Computed effects of mutations in a nanobody against the cysteine protease Prp

The target was the ribosomal processing cysteine protease Prp from Bacillota, and the binder was a nanobody; residues are numbered sequentially along each chain.

Target sequence: MTKVRFYQNDQGEILGFQTVGHAGYAQSGEDIVCAGISALVTNALNSIERFTKDDLEIQCDEAKGIIRMKMKGKRSKEAQLLLQSLRLGLESIEEEHGRYIKVSFKEV

Starting nanobody sequence: EVQLVESGGGLVQTGDSLRLSCAASGSNIFIGLNAWFRQAPGKQRELVARVDFIGGKFYADFAKVRFTISRDTAKQTVYLQMSSLRPEDTAVYYCAVARGHTDYWGQGTQVTVSS

Structure prediction before any mutation:
Amino acid sequence: MTKVRFYQNDQGEILGFQTVGHAGYAQSGEDIVCAGISALVTNALNSIERFTKDDLEIQCDEAKGIIRMKMKGKRSKEAQLLLQSLRLGLESIEEEHGRYIKVSFKEV
Amino acid sequence: EVQLVESGGGLVQTGDSLRLSCAASGSNIFIGLNAWFRQAPGKQRELVARVDFIGGKFYADFAKVRFTISRDTAKQTVYLQMSSLRPEDTAVYYCAVARGHTDYWGQGTQVTVSS
């Protein structure tokens, strides 16, 4: 199961997200869902890097299967739109494949 | 622009271990697919291992037991840990990053496994 937690401020801006999941050899069905999650996430992050001046910080704990993305400094409207689009896509996957993905939010 | 430099290759004996490193400069290499390929003389380049952004890993059949792909974001480095090396593992090993519709390749590092 992949768990995705978005972090928001009190104004509803997405500050970043964390993914936690078993990144081992795939079980049937879980491979496809994990590939979809990875595709949506990387498209969103590549789009932010290519189409905005916003900075991203990415940290990986390979042993624990934890990936963190944090917005550094200014948070543009364009980056927020791309992160909201990512959220929509992940929630859509969760709706069909909720045994393989959970999406949550935390105000910080 | 991403630049990739492999290191850690060399001449070793059957049964030895090696860790290959792929150091990146430029943007975050982990936003995408990170992979190791190898090419022996007179053969086609073949996938060894890959890891996606969320840590999903795939290994070629010859690598599943003996090799491990991993990443270190602080060093912007992708690793290939190779154990129980055999003469048939002799090849040039390349790291690659696929992101944003662009593939980046290193120049390769030679691994030679003697009897």

Both the interfaces and the shifts in binding described here were computed by a model that judges predicted complexes; none was measured in a laboratory.

1. The first round took the starting nanobody as the template and combined two mutations, Tyr59Trp and Arg99Phe. Tyr59, in CDR2, packed against target Tyr25. Arg99, in CDR3, formed a salt bridge with target Glu49 and a hydrogen bond to target Asn46. Affinity of the binder for the target following Tyr59Trp and Arg99Phe, with the template as reference, was predicted to decrease. Neither new side chain could be placed with confidence. A likely contributor is that Phe has no charge to pair with Glu49, although the round could not separate the two mutations. The template stayed as it was.

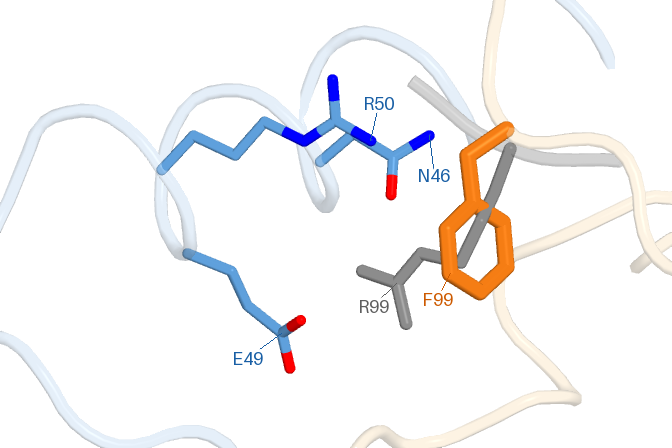
Close-up of Arg99Phe with target residues Asn46, Glu49 and Arg50; the old side chain is gray, the new one orange and the target blue. Throughout, dashed lines are the polar contacts of just the one model drawn; the discussion ignores those that don't recur across predictions.

2. Arg99Ser was then made alone on the same template, where Arg99 paired with target Glu49 and hydrogen-bonded to target Asn46. Modeling suggested that, upon Arg99Ser, the binder lost a large amount of affinity for the target. The model gave no reliable placement for Ser99. Ser is short and uncharged, so the loss probably reflects the missing salt bridge to Glu49. The template was again unchanged.

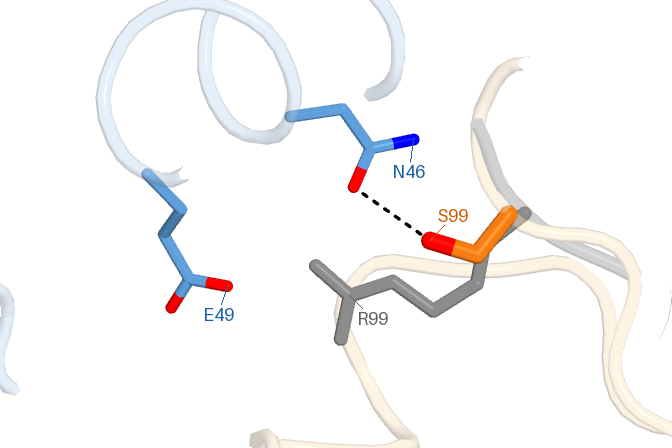
Close-up of Arg99Ser with target residues Asn46 and Glu49.

3. Two CDR2 mutations that preserved charge came next, Asp52Glu and Lys57Arg. Asp52 packed on target Ser38, while Lys57 made only marginal contact with target Tyr25 and Glu62. After Asp52Glu and Lys57Arg, the binder was predicted to show parity in affinity with the template. Glu52 made slight contact with target Ala35 and Ser38, Arg57 formed a salt bridge with target Glu62, and the backbone of Ile54 gained a hydrogen bond to Ser38. Keeping the charge at both positions may explain why little changed overall. Neither mutation was carried forward.

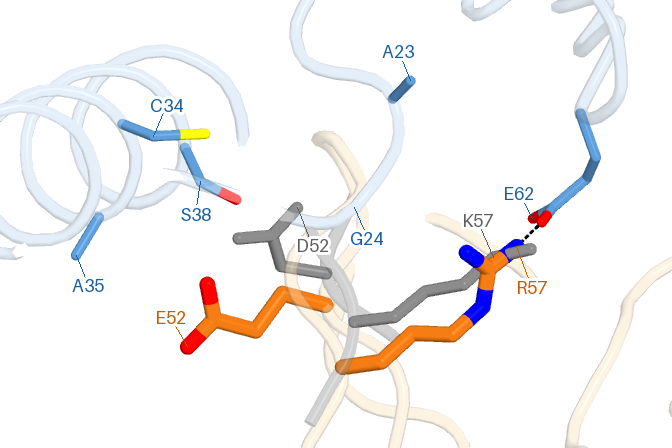
Close-up of Lys57Arg and Asp52Glu with target residues Ala23, Gly24, Cys34, Ala35, Ser38 and Glu62.

4. This round paired Ser27Asn in CDR1 with Ile54Ser in CDR2. Ser27 lay at the edge of the interface, in faint contact with target Glu49. Ile54 packed on target Cys34, Ile37 and Ser38. Binding was evaluated for Ser27Asn and Ile54Ser, which together were predicted to hurt binding. The poses of both new side chains were uncertain. Replacing greasy Ile with small, polar Ser probably gave up hydrophobic packing, but the share owed to each mutation is unknown. The template was retained.

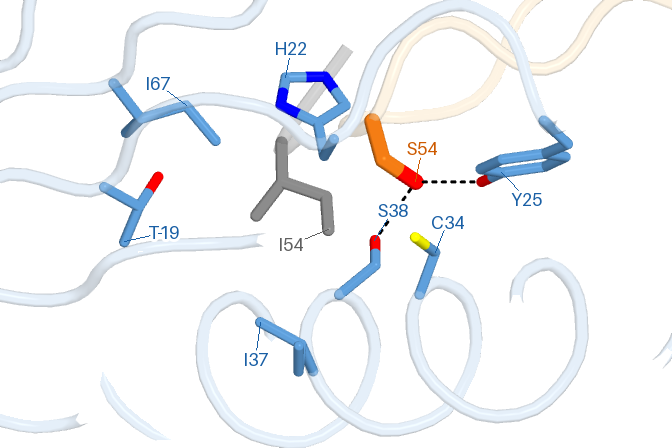
Close-up of Ile54Ser with target residues Thr19, His22, Tyr25, Cys34, Ile37, Ser38 and Ile67.

5. Ser27Ala was tested by itself. In the template, Ser27 still made no more than faint contact with target Glu49. The Ser27Ala change was modeled as neutral for binding. Ala27 had no lasting contact with the target, which fits the small part Ser27 played in this template. The mutation was not kept.

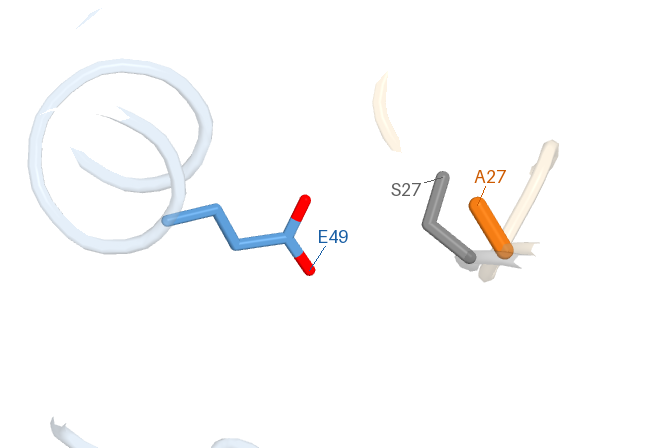
Close-up of Ser27Ala with target residue Glu49.

6. Ile54Leu exchanged one aliphatic side chain for another of equal size at the CDR2 position that packed on target Cys34, Ile37 and Ser38. Assessed by the model with Ile54Leu, the binder was predicted to perform like the template. Leu54 packed on target Thr19, Ile37 and Ser38, and the backbone of Ile31 gained a hydrogen bond to target Asn46. The similar size and hydrophobicity of the two side chains probably account for the small effect. Ile54 remained in the template.

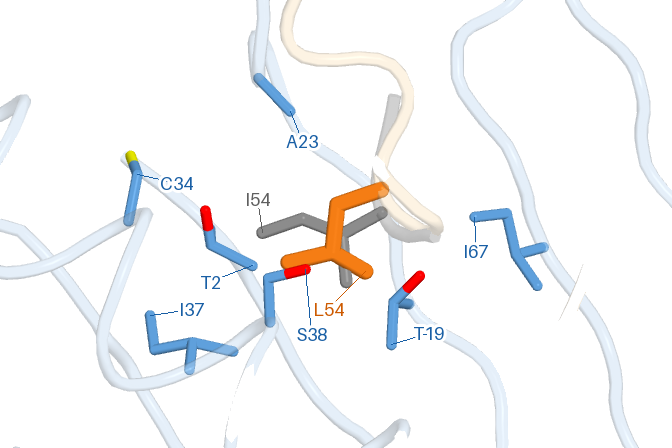
Close-up of Ile54Leu with target residues Thr2, Thr19, Ala23, Cys34, Ile37, Ser38 and Ile67.

7. Two glycines were replaced together, Gly56Ser in CDR2 and Gly100Thr in CDR3. Gly56 had no lasting contact with the target, and Gly100 only grazed target Asn46. Affinity of the binder for the target following Gly56Ser and Gly100Thr, with the template as reference, was predicted to increase. Ser56 came into light contact with target Cys34, and Thr100 with target Asn43 and Asn46. Ser27 gained a hydrogen bond to target Glu49, while Phe53 lost its packing on target Thr42 and Ile54 its packing on target Ser38. These modest shifts do not clearly explain the gain, and the two mutations were not separated. Both entered the template.

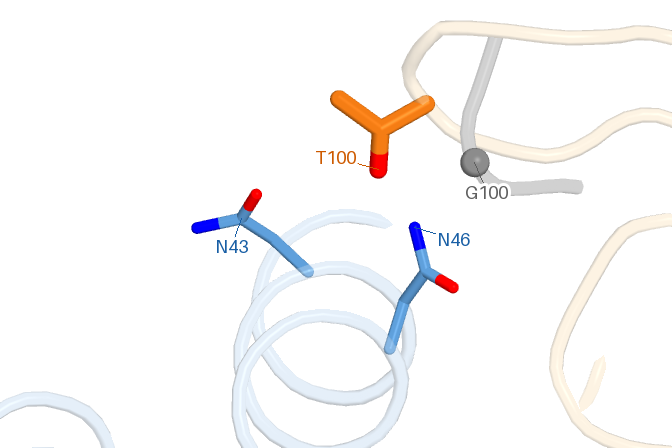
Close-up of Gly100Thr with target residues Asn43 and Asn46.

8. Gly32Asn added a polar side chain in CDR1, where Gly32 had slight contact with target Thr42. Modeling suggested that, upon Gly32Asn, the binder retained its affinity for the target. Asn32 made light contact with target Thr42 and Asn46. Around it, Asn28 gained a hydrogen bond to target Glu49 while Ser27 lost its own, and Ile31 gave up packing on target Asn46 but gained a backbone hydrogen bond to Thr42. Lys64 also gained a backbone hydrogen bond to target Tyr25. Gains and losses may simply have offset each other. Gly32 stayed.

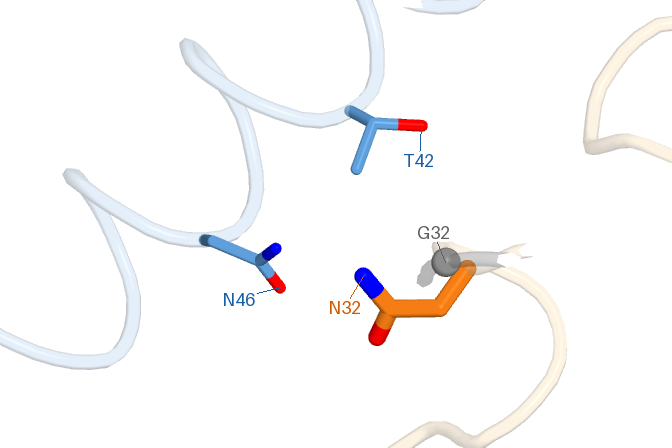
Close-up of Gly32Asn with target residues Thr42 and Asn46.

9. Asn28Gly in CDR1 was combined with Ser56Gly, which returned position 56 to its starting residue. Asn28 packed on target Ile58, and Ser56 lightly touched target Cys34. After Asn28Gly and Ser56Gly, the binder was predicted to show a loss in affinity relative to the template. Neither glycine kept a lasting contact, although Phe53 regained packing on target Thr42. Glycine has no side chain with which to replace the lost contacts, a plausible reason for the result, but the blame cannot be divided. Asn28 and Ser56 were kept.

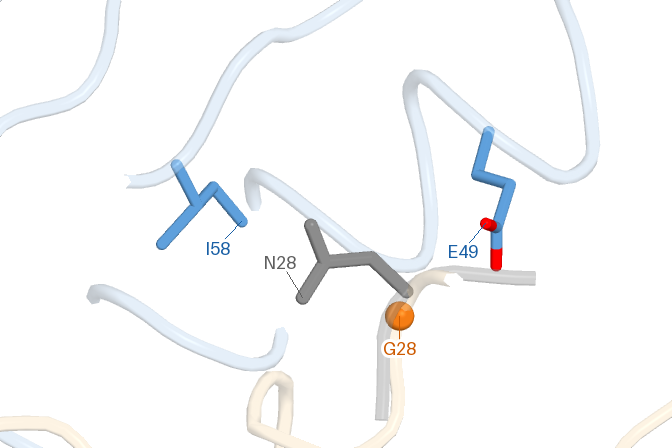
Close-up of Asn28Gly with target residues Glu49 and Ile58.

10. Two tyrosines were introduced at once, Gly32Tyr in CDR1 and Ile54Tyr in CDR2. Gly32 had slight contact with target Thr42, and Ile54 packed on target Cys34 and Ile37. Binding was evaluated for Gly32Tyr and Ile54Tyr, which were predicted to hurt binding severely. Neither tyrosine settled into a dependable pose. Both are much bulkier than the residues they replaced, so crowding is a reasonable suspicion, though the round does not show at which position. The template did not change.

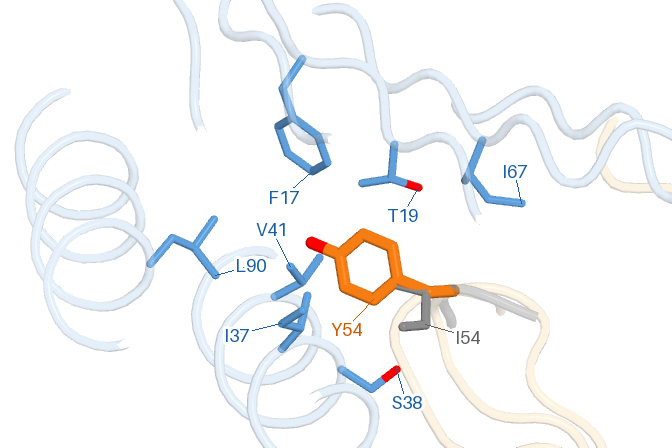
Close-up of Ile54Tyr, laid onto the earlier design's pose, with target residues Phe17, Thr19, Ile37, Ser38, Val41, Ile67 and Leu90.

11. Asp52Gly removed a CDR2 side chain that packed on target Ser38 and hydrogen-bonded to it. The Asp52Gly change was predicted to hurt binding. Gly52 kept only a trace of contact with Ser38. Loss of the acidic side chain, and with it the hydrogen bond, is the probable cause. Asp52 was retained.

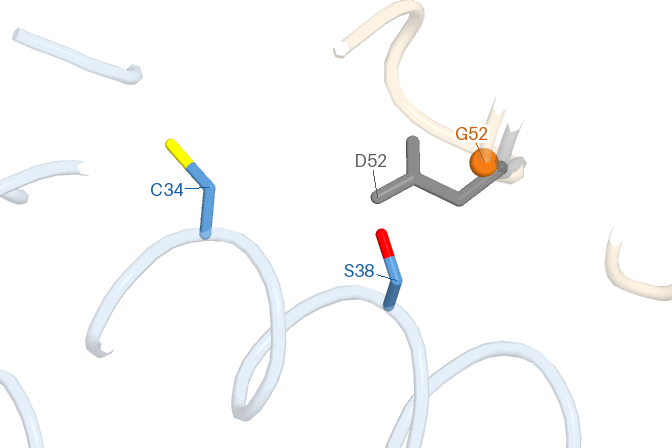
Close-up of Asp52Gly with target residues Cys34 and Ser38.

12. Phe30Ser changed a CDR1 aromatic residue that had no lasting contact with the target in this template. Assessed by the model with Phe30Ser, the binder was predicted to underperform the template. Ser30 lightly touched target Ile58 and Cys60, and framework residue Thr73 lost its packing on target Gln59. The contacts do not properly account for the loss. Phe30 stayed in place.

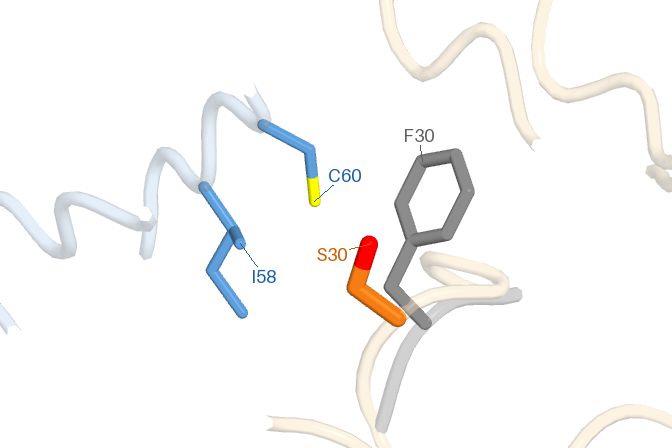
Close-up of Phe30Ser with target residues Ile58 and Cys60.

13. Arg99His and Thr100Val altered neighboring CDR3 residues. Arg99 held its salt bridge with target Glu49, and Thr100 made light contact with target Asn43 and Asn46. Affinity of the binder for the target following Arg99His and Thr100Val, with the template as reference, was predicted to decrease sharply. The model was unsure where either new side chain would sit. His is shorter than Arg and usually carries little positive charge at neutral pH, so weaker pairing with Glu49 may have contributed; the effect of Val100 was not isolated. Both original residues were kept.

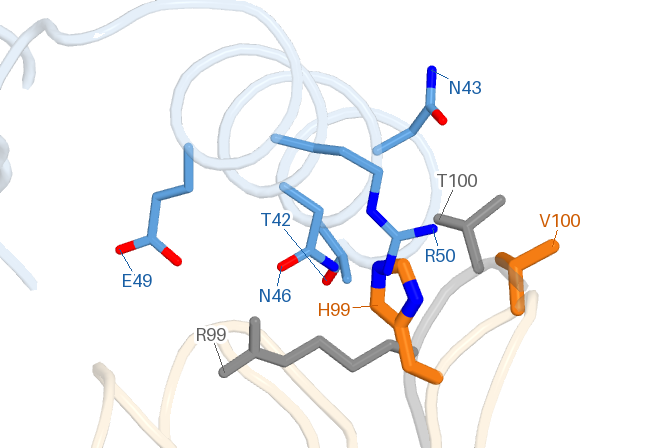
Close-up of Arg99His and Thr100Val with target residues Thr42, Asn43, Asn46, Glu49 and Arg50.

14. Gly32Gln and Ile54His again changed CDR1 and CDR2 together. Gly32 still had slight contact with target Thr42, and Ile54 packed on target Cys34 and Ile37. Modeling suggested that, upon Gly32Gln and Ile54His, the binder lost much of its affinity for the target. No trustworthy pose emerged for either residue. The polar His probably suits the hydrophobic contacts at position 54 poorly, but Gln32 may share responsibility. The template was unchanged.

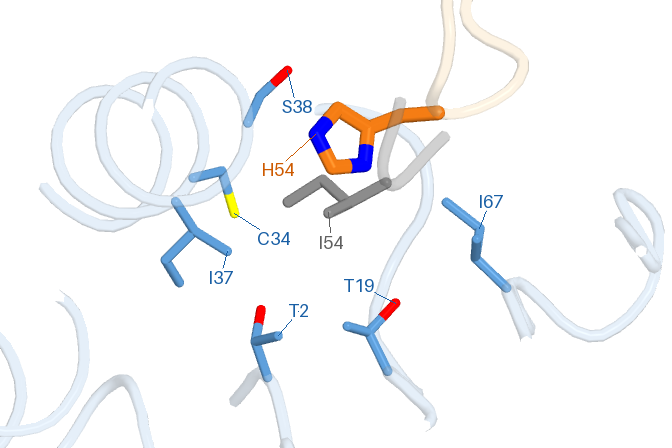
Close-up of Ile54His with target residues Thr2, Thr19, Cys34, Ile37, Ser38 and Ile67.

15. His101Asp placed an acidic residue in CDR3, where His101 had no lasting contact with the target. After His101Asp, the binder was predicted to show a gain in affinity over the template. Asp101 formed a salt bridge with target Arg50 and a hydrogen bond to target Asn46. Elsewhere, Asn28 gained a backbone hydrogen bond to target Glu49, Phe30 packed on Ile58 and Arg99 on Thr42, while Ile54 lost packing on Ile37 and Thr73 on Cys60. The new pairing of opposite charges is the likeliest source of the gain. Asp101 joined the template.

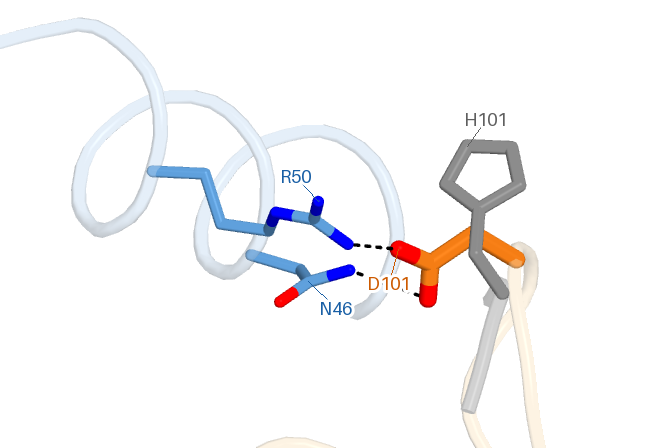
Close-up of His101Asp with target residues Asn46 and Arg50.

16. Ser56Arg and Phe58Tyr were made together in CDR2. Ser56 lightly touched target Cys34, and Phe58 did the same with target Tyr25. Binding was evaluated for Ser56Arg and Phe58Tyr, which together were predicted to help binding. Arg56 packed on target Ala26 and Cys34 and formed a salt bridge with target Asp31. Tyr58 had no lasting contact, and Tyr59 lost its packing on Tyr25. The new charge pair with Asp31 probably contributed, though Tyr58 was never tested apart from it. Both mutations entered the template.

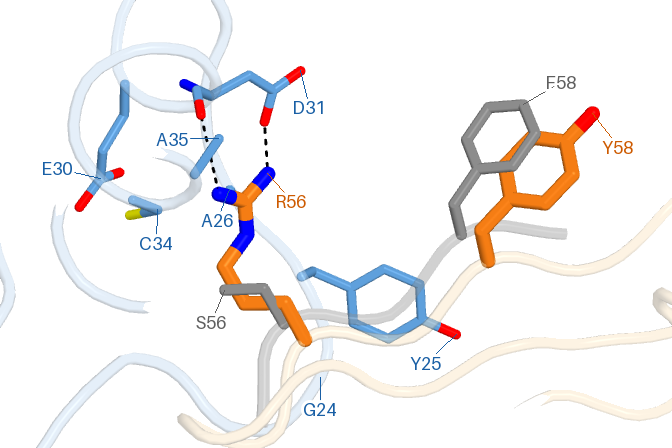
Close-up of Ser56Arg and Phe58Tyr with target residues Gly24, Tyr25, Ala26, Glu30, Asp31, Cys34 and Ala35.

17. Asn28Phe put a large aromatic residue in CDR1. Asn28 packed on target Ile58 and made a backbone hydrogen bond to target Glu49. The Asn28Phe change was predicted to hurt binding badly. Phe28 had no pose the model could support. Its bulk may not fit where Asn28 sat, although the contacts alone cannot confirm this. Asn28 was retained.

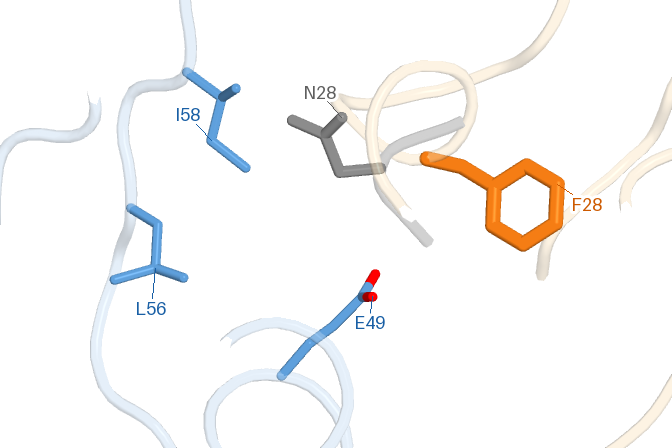
Close-up of Asn28Phe with target residues Glu49, Leu56 and Ile58.

The best design overall was therefore the template from round 16, which carried Gly56Arg, Phe58Tyr, Gly100Thr and His101Asp relative to the start. Its predicted gain over the starting nanobody was large, and its modeled interface was confident.

Final nanobody sequence: EVQLVESGGGLVQTGDSLRLSCAASGSNIFIGLNAWFRQAPGKQRELVARVDFIGRKYYADFAKVRFTISRDTAKQTVYLQMSSLRPEDTAVYYCAVARTDTDYWGQGTQVTVSS

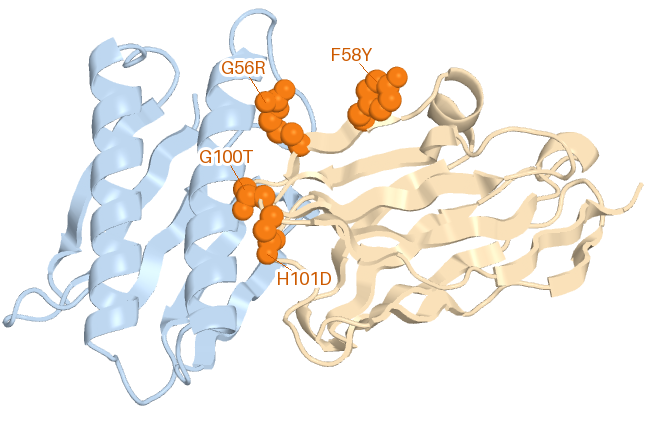
The whole final complex, with the target pale blue, the binder pale orange and the side chains that differ from the start shown as orange spheres.

The predictions favored a binder whose charges complement those of this target. Position 99 in CDR3 called for Arg, facing target Glu49: Ser alone was strongly unfavorable, and Phe and His each appeared in losing pairs. Position 101 favored Asp, opposite target Arg50. At position 56, Arg opposite target Asp31 looked promising, with the doubt that it arrived together with Tyr58. Position 52 favored an acidic residue near target Ser38, since Gly was worse and Glu, tested with Arg57, was tolerated. A basic residue at position 57 suited target Glu62.

Between these charged sites, position 54 favored a medium-sized aliphatic side chain. Ile and Leu were predicted to be equivalent, whereas Ser, Tyr and His all occurred in losing combinations. Phe30 was worth keeping, even though its contacts did not fully explain why. Asn28 was also best left alone: Phe was strongly unfavorable, and Gly lost ground in a pair. Position 32 accepted Asn, but Tyr and Gln there remain unresolved because each was tested alongside a change at position 54. The predictions thus advise against removing the charge at position 99, forcing bulk into position 28, or replacing the aliphatic residue at position 54 with a polar or aromatic one.